# Reading a Binder for Acyl Carrier Protein, One Substitution at a Time

The target is acyl carrier protein from Paenibacillus, or possibly one domain of it: MSHNEEMVIRIVQDVVLKLYKDKVTLQSKLRDHLGIDSINMIAIAAHLKEEGYDVISVSGEYDFATVETVKDIVDIINEMQPQV

The binder is a 93-residue minibinder, which starts as: SKKKREELAKFAAKDLKAYLKRLKEEAKKAGDKKREKNIELALKYASEVVIKAFKNGKAIKEYKKLKEEIDGLSDEEIAKKLEEFFDKHFGLF

A model of the two together, with the target as the first chain:
Amino acid sequence: MSHNEEMVIRIVQDVVLKLYKDKVTLQSKLRDHLGIDSINMIAIAAHLKEEGYDVISVSGEYDFATVETVKDIVDIINEMQPQV
Amino acid sequence: SKKKREELAKFAAKDLKAYLKRLKEEAKKAGDKKREKNIELALKYASEVVIKAFKNGKAIKEYKKLKEEIDGLSDEEIAKKLEEFFDKHFGLF
Repeated sequence: MSHNEEMVIRIVQDVVLKLYKDKVTLQSKLRDHLGIDSINMIAIAAHLKEEGYDVISVSGEYDFATVETVKDIVDIINEMQPQV
Repeated sequence: SKKKREELAKFAAKDLKAYLKRLKEEAKKAGDKKREKNIELALKYASEVVIKAFKNGKAIKEYKKLKEEIDGLSDEEIAKKLEEFFDKHFGLF
């Protein structure tokens, strides 16, 4: 498992309800399987920004709102260069 | 215009922050510490989220209509309409 995969899984685990924590996999659907709502999506994005991946940036080309699975987040992060 | 979009986004961000503060109080009363923390993070980035969403002209048009619809409504009615709007355009609910 890659560094970015481990990081994203930890962030999602930190955000979800306790009952979903053990259900977080790369294939997990954030809304359908993990019960994530928009507030939790913003919280995930905030954690990623603190790790140097500013997915909220208004000038960025990434559309975080279309993310469906945990893997989709990892794919976005893998294409980004961390913010200094 | 771009300047007008940014001004509308500032108003919408104020609305979103007010709503999120209300949800935070509800989470505190329910003892839901994780929800409270997630809402705090959403508050921190609310303006950036709204500005990004308002690159979409559809969200702007619907926000303008919403502001006209809430004129004269009670605080509770306004909160419900804002919830529906933010859920639709930011997936907040």

Acyl carrier proteins carry growing fatty acid chains, attached through a serine. The site here is built mainly from target helices, with loops at its edges. Target residues I39, I42, A43 and A46 offer a greasy surface, and V58 adds to it from a loop. Around them sit acidic D14, D37 and E50, and basic K49.

Helix 2 of the binder supplies most of the starting contacts. L41, A42, Y45 and V49 lie on the greasy surface, while R35, K37 and K44 pair with acidic target residues. N38 and K52 add hydrogen bonds. Helix 1 contributes L20, and helix 4 and the tail after it lie near the site.

Both the structures and the verdicts below are computed, and nothing here has been measured in a laboratory. Each step is compared with the current lead, which at first is the starting design.

## R35→Q with L92→N

What happens when binder R35, on helix 2, loses its charge while L92, in the tail loop, becomes polar?

Predicted affinity is about the same, so the starting design remains the current lead. R35 had a salt bridge with target D37 and lay against I39; Q35 only grazes N40. N92 gains a backbone-to-backbone hydrogen bond with A65 and rests on it. Gains and losses may offset each other, but the pair cannot be separated here.

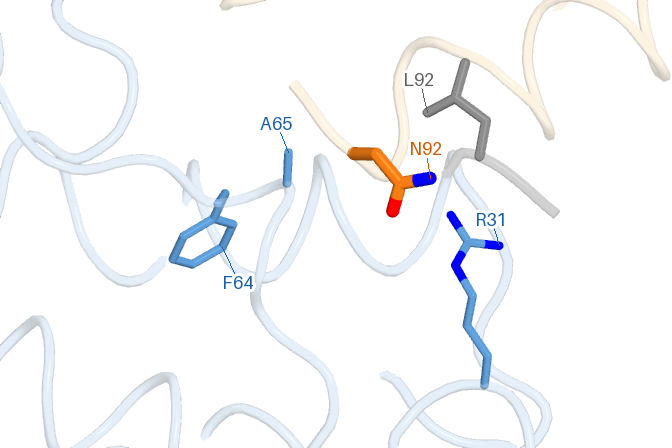
Close-up of L92→N with target residues R31, F64 and A65; the old side chain is gray, the new one orange and the target's residues blue. These views use one predicted model apiece and draw its polar contacts as dashes; a bond that most other predictions lack is treated as absent in the text.

## Y45→R

Y45 sits on helix 2, facing the target. Could a long, positively charged arginine take the place of its ring?

The substitution is strongly disfavored by the calculation, and the lead stays as it was. Y45 had rested on target A46, K49 and I56. With R45, the prediction gives no dependable placement of the binder, so there are no new contacts to interpret. A likely reason for the drop is the loss of the aromatic ring.

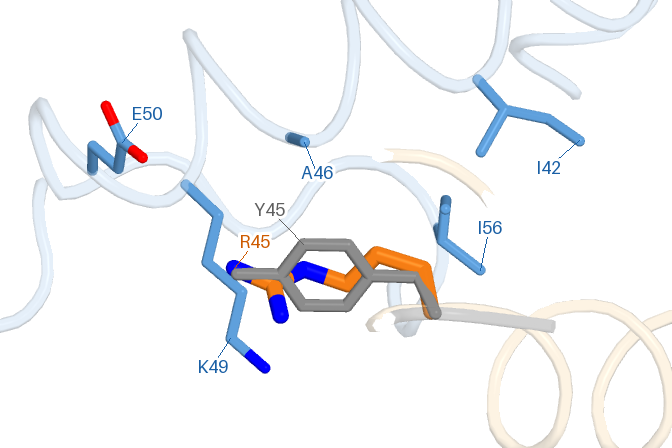
Close-up of Y45→R with target residues I42, A46, K49, E50 and I56.

## Y45→F with G91→I

What if the ring at 45 stays but its hydroxyl goes, while G91 on helix 4 gains a branched, greasy side chain?

Predicted affinity hardly changes, and the starting design is still the current lead. F45 keeps the contacts of Y45 with A46, K49 and I56, which suggests that the ring matters more than the hydroxyl. At 91, a slight contact with R31 and S38 gives way to an equally slight one with F64.

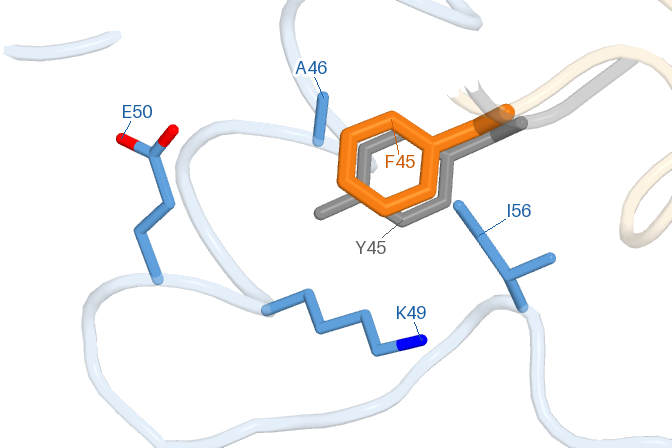
Close-up of Y45→F with target residues A46, K49, E50 and I56.

## V49→Y with F93→I

Now V49 on helix 2 grows into a tyrosine, and F93 at the end of the tail becomes isoleucine. Is there room for both?

Predicted affinity is far lower, and the pair is not carried forward. V49 had lain against target I42, whereas F93 had no lasting contact. The changed binder has no trustworthy predicted placement. Tyrosine's extra bulk at 49 is a possible cause, but this step does not isolate it.

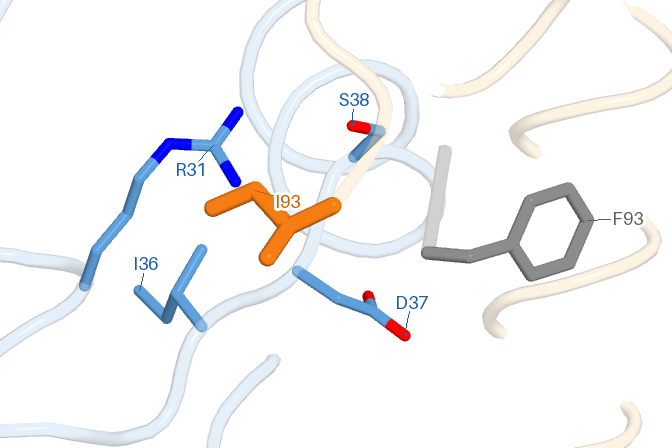
Close-up of F93→I, the variant laid onto the earlier design's pose, with target residues R31, I36, D37 and S38.

## I51→A with F90→L

Both substitutions here make a greasy side chain smaller: I51 on helix 2 and F90 on helix 4. Does the interface suffer?

The pair is favored by the calculation and becomes the current lead. Yet A51 gives up the contact I51 had with target V58, and L90 merely trades a light touch on S38 for one on I42. These contacts do not explain the gain, nor do they show which substitution matters.

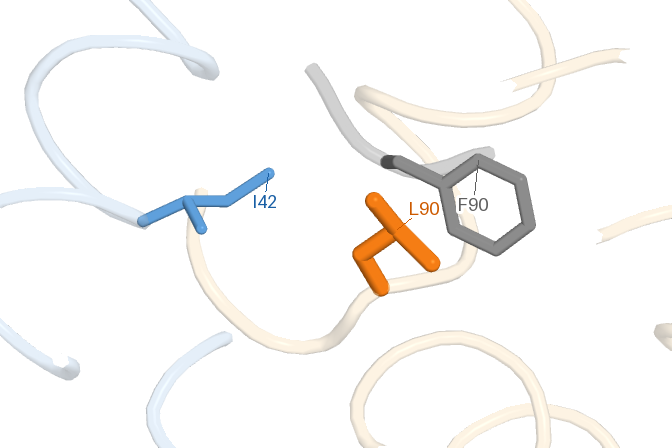
Close-up of F90→L with target residue I42.

## R35→S with N38→E

With A51 and L90 in place, what follows if helix 2 swaps R35 for a small serine and N38 for an acidic glutamate?

Predicted affinity decreases, so the current lead stands. S35 loses both the salt bridge with D37 and the contact with I39. E38 still hydrogen-bonds to N40 and touches A43, but no longer bonds to the backbone of V15. K34 gains a bond there, while K44 loses its salt bridge with E50. The lost polar contacts may contribute, though the two substitutions remain entangled.

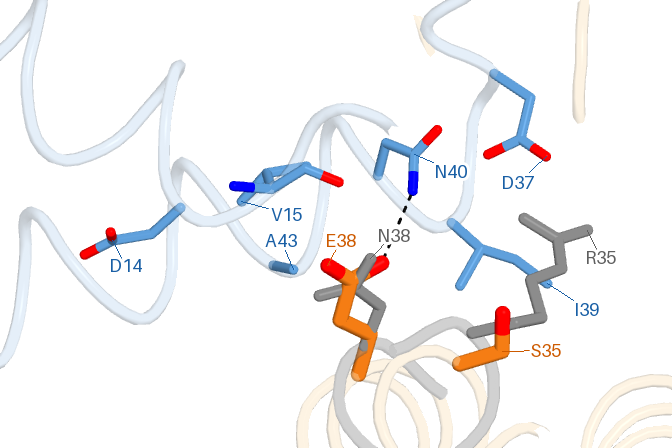
Close-up of N38→E and R35→S with target residues D14, V15, D37, I39, N40 and A43.

## L41→E with Y45→W

Can helix 2 accept a charge at L41 if the neighboring ring at 45 becomes larger?

The calculation strongly disfavors this pair, and the lead is unchanged. L41 had covered target A43, A46 and H47, and Y45 had touched A46, K49 and I56 and bonded to E50. No reliable pose replaces them. A charged glutamate is probably a poor match for the greasy surface under L41, but W45 could also be at fault.

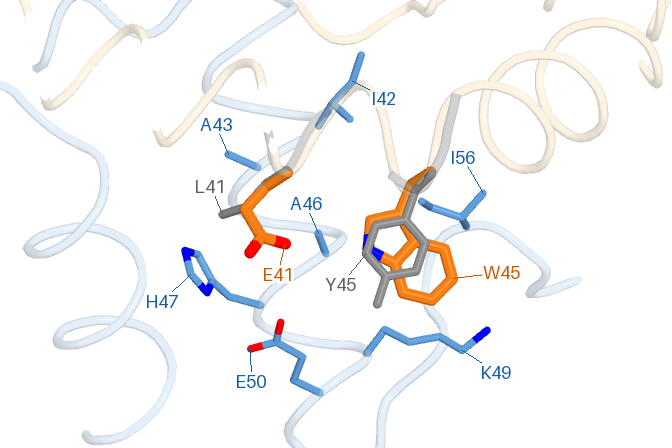
Close-up of Y45→W and L41→E with target residues I42, A43, A46, H47, K49, E50 and I56.

## F93→D

F93 returns, this time alone. What if the last residue of the tail becomes a small acid?

Predicted affinity is lower, and F93 stays in the current lead. In that lead its ring lies against target R31, I36, D37 and M41. D93 keeps only a hydrogen bond from its own backbone to R31. The likely cost is the loss of a greasy ring from a partly greasy spot.

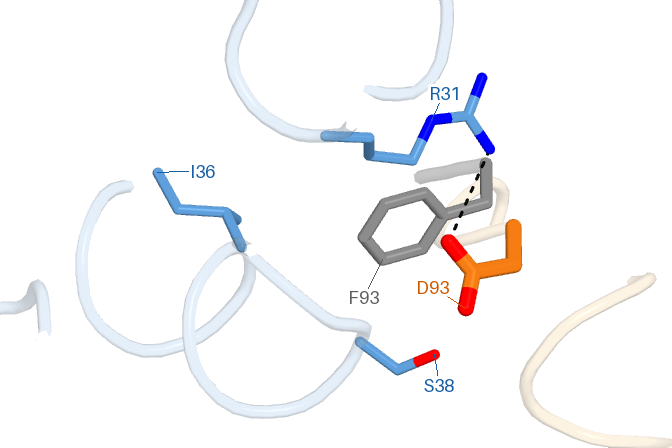
Close-up of F93→D, the old binder laid onto the new pose, with target residues R31, I36 and S38.

## K44→Y

K44 is on helix 2. What does the binder do with a neutral aromatic side chain there instead?

Predicted affinity drops sharply, and the substitution is dropped. K44 had formed a salt bridge with target E50, while Y44 has no lasting contact. K52 exchanges a bond to the backbone of Y62 for one to that of V58, and the backbone of F93 gains a bond to S38. Losing the positive charge opposite E50 is the plainest explanation.

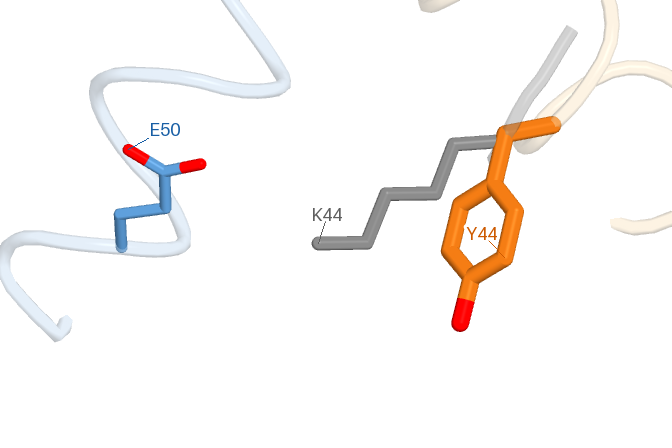
Close-up of K44→Y with target residue E50.

## L92→N

The tail substitution from the first step comes back by itself, on a lead that now has A51 and L90. Does it fare differently?

It is favored by the calculation, and N92 joins the current lead. L92 had leaned on target M41 and I42; N92 rests on A65 instead. Next to it, F93 gains contact with I42, A45 and F64. That added greasy contact may be what raises the prediction.

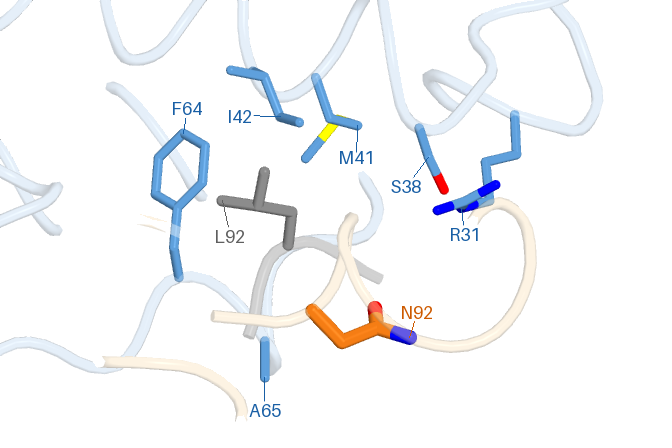
Close-up of L92→N with target residues R31, S38, M41, I42, F64 and A65.

## R35→W with N38→I

Suppose two polar residues on helix 2 turn greasy, R35 becoming tryptophan and N38 isoleucine. Would the extra greasy surface help?

Predicted affinity is much lower, and neither substitution is kept. R35 had paired with D37 and touched I39. N38 had bonded to N40 and to the backbone of V15, and rested on A43. The new side chains have no dependable predicted placement. I38 cannot make the side-chain hydrogen bonds of N38, a plausible cost, but W35 may contribute as well.

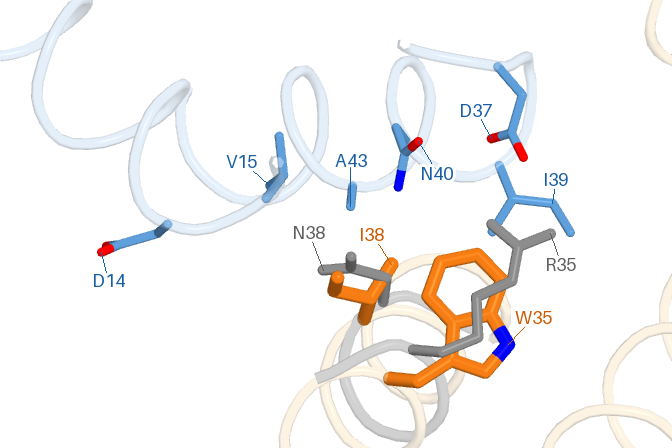
Close-up of N38→I and R35→W with target residues D14, V15, D37, I39, N40 and A43.

## K34→Y with Y45→R

Arginine is tried again at 45, now beside a tyrosine in place of K34, also on helix 2. Does the changed setting rescue it?

This pair too is strongly disfavored by the calculation, leaving the lead intact. Y34 loses K34's bond to the backbone of V16 and lies on target K18 and K21. R45 forms a salt bridge with D54 and still touches K49 and I56, but its charge sits near that of K49. As before, the missing aromatic ring is a likely part of the cost.

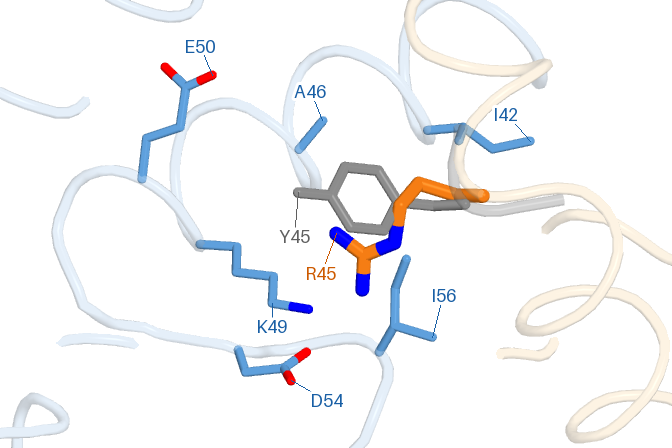
Close-up of Y45→R with target residues I42, A46, K49, E50, D54 and I56.

## L16→Y with G91→M

What do two larger side chains bring, tyrosine for L16 on helix 1 and methionine for G91 on helix 4?

Predicted affinity is higher, and both enter the current lead. L16 had no lasting contact, whereas Y16 reaches target I42. M91 lies against R31, D37 and S38, and its backbone bond moves from S38 to R31. The new side-chain contacts plausibly help, but their shares are unknown.

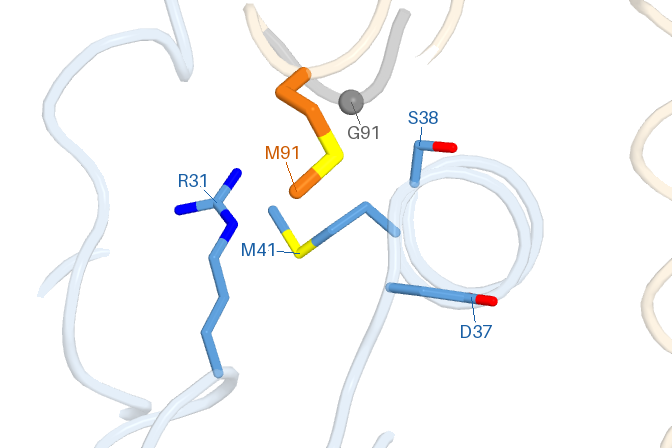
Close-up of G91→M with target residues R31, D37, S38 and M41.

## R35→E

Here R35 reverses its charge, with nothing else altered. How much does its salt bridge count for?

Predicted affinity stays about the same, so R35 remains in the lead. E35 loses the salt bridge with target D37 and the contact with I39, and places a negative charge near D37. M91 also loses its contact with S38. Since the prediction barely responds, the R35–D37 pairing seems to add little.

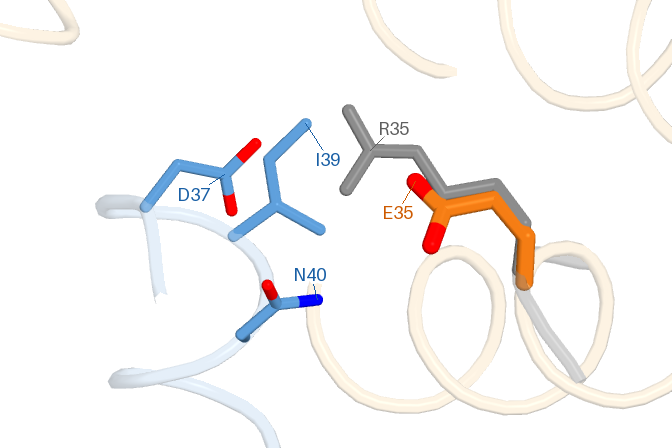
Close-up of R35→E with target residues D37, I39 and N40.

## E83→A

E83 lies on helix 4, away from the target. Can removing its charge matter at all?

It can: predicted affinity increases, and A83 becomes part of the current lead. Neither side chain has a lasting contact with the target. Elsewhere, K55 loses its touch on V58, M91 loses S38, and D87 comes near the like-charged D37. None of this accounts for the gain, so its cause stays open.

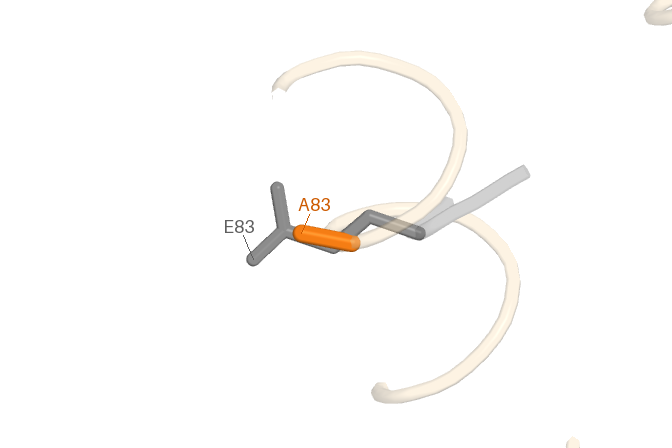
Close-up of E83→A, with no target residue close enough to be drawn.

## L90→W

Position 90 on helix 4 has already gone from phenylalanine to leucine. What about the still larger tryptophan?

Predicted affinity falls steeply, and L90 stays. W90 itself only brushes S38 and I42, but its neighbors change. D87 loses a salt bridge with R31, M91 loses I36, and N92 exchanges a bond to the backbone of F64 for one to R31. The larger ring may disturb this end of the binder.

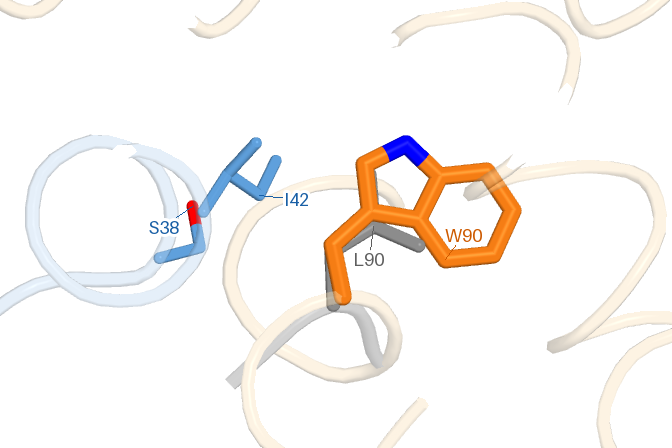
Close-up of L90→W with target residues S38 and I42.

## R35→A with Y45→S

Finally, two helix 2 side chains shrink, R35 to alanine and Y45 to serine. Is the rest of the interface enough?

The pair is strongly disfavored by the calculation, and the lead survives. A35 has no lasting contact, and S45 makes only faint ones with I42, A46 and I56. The whole binder shifts: I39 leaves target I39, and K52 loses its bonds to the backbones of V55 and S57. Loss of the ring at 45 is the likelier cause, since R35→E alone changes little.

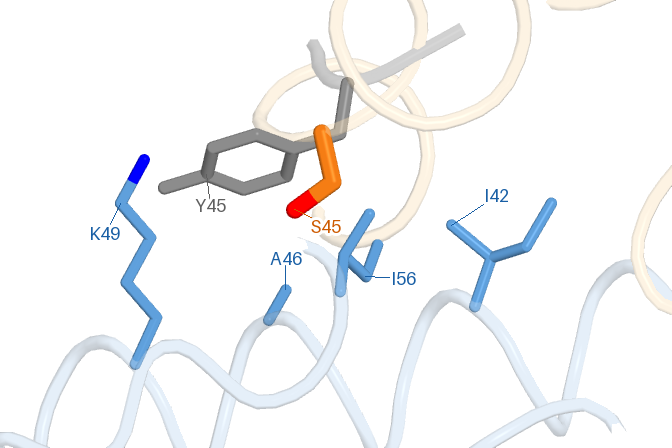
Close-up of Y45→S with target residues I42, A46, K49 and I56.

## The final design

The last current lead is the overall best. It carries L16→Y, I51→A, E83→A, F90→L, G91→M and L92→N, and its predicted affinity is far higher than that of the starting design: SKKKREELAKFAAKDYKAYLKRLKEEAKKAGDKKREKNIELALKYASEVVAKAFKNGKAIKEYKKLKEEIDGLSDEEIAKKLAEFFDKHLMNF

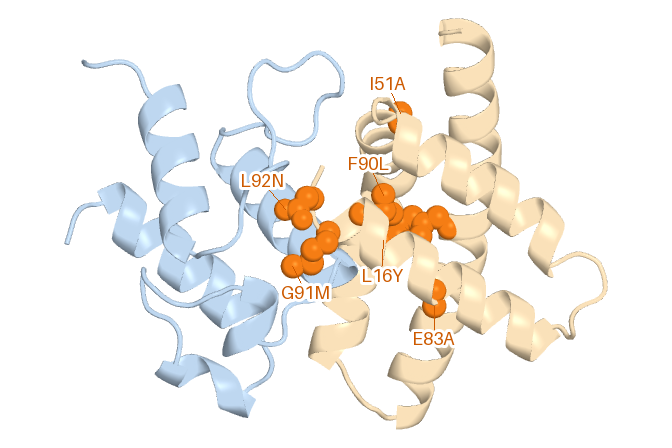
The whole final complex, with the target pale blue, the binder pale orange and the side chains that differ from the start shown as orange spheres.

## What this target wants from a binder

The predictions favor a helix that lays greasy side chains along target I39, I42, A43 and A46, with charged and polar groups at the rim. Position 45 is the clearest case. Phenylalanine does about as well as tyrosine, while arginine and serine go with large losses. Tryptophan was tried only beside L41→E, so it remains unjudged. Leucine at 41 and valine at 49 suit their greasy neighbors, but their replacements were never tested alone.

At the rim, a positive charge at 44, opposite E50, is worth keeping. Asparagine at 38 bonds to N40 and the backbone of V15, and both pairs that replace it do worse, though never in isolation. The charge at 35 looks dispensable, since even glutamate there leaves the prediction about level.

Near the tail, the predictions favor a greasy ring at 93 over aspartate, and asparagine over leucine at 92 once A51 and L90 are present. Leucine at 90 is preferred to tryptophan. Y16 and M91 help as a pair, as do A51 and L90, with the credit unassigned. A83 helps for reasons the contacts do not reveal.

What to avoid, then, is losing the ring at 45, the positive charge at 44 or the greasy tip at 93, and adding excess bulk at 90. Acid at 41 and tyrosine at 49 are also risky, with less certainty.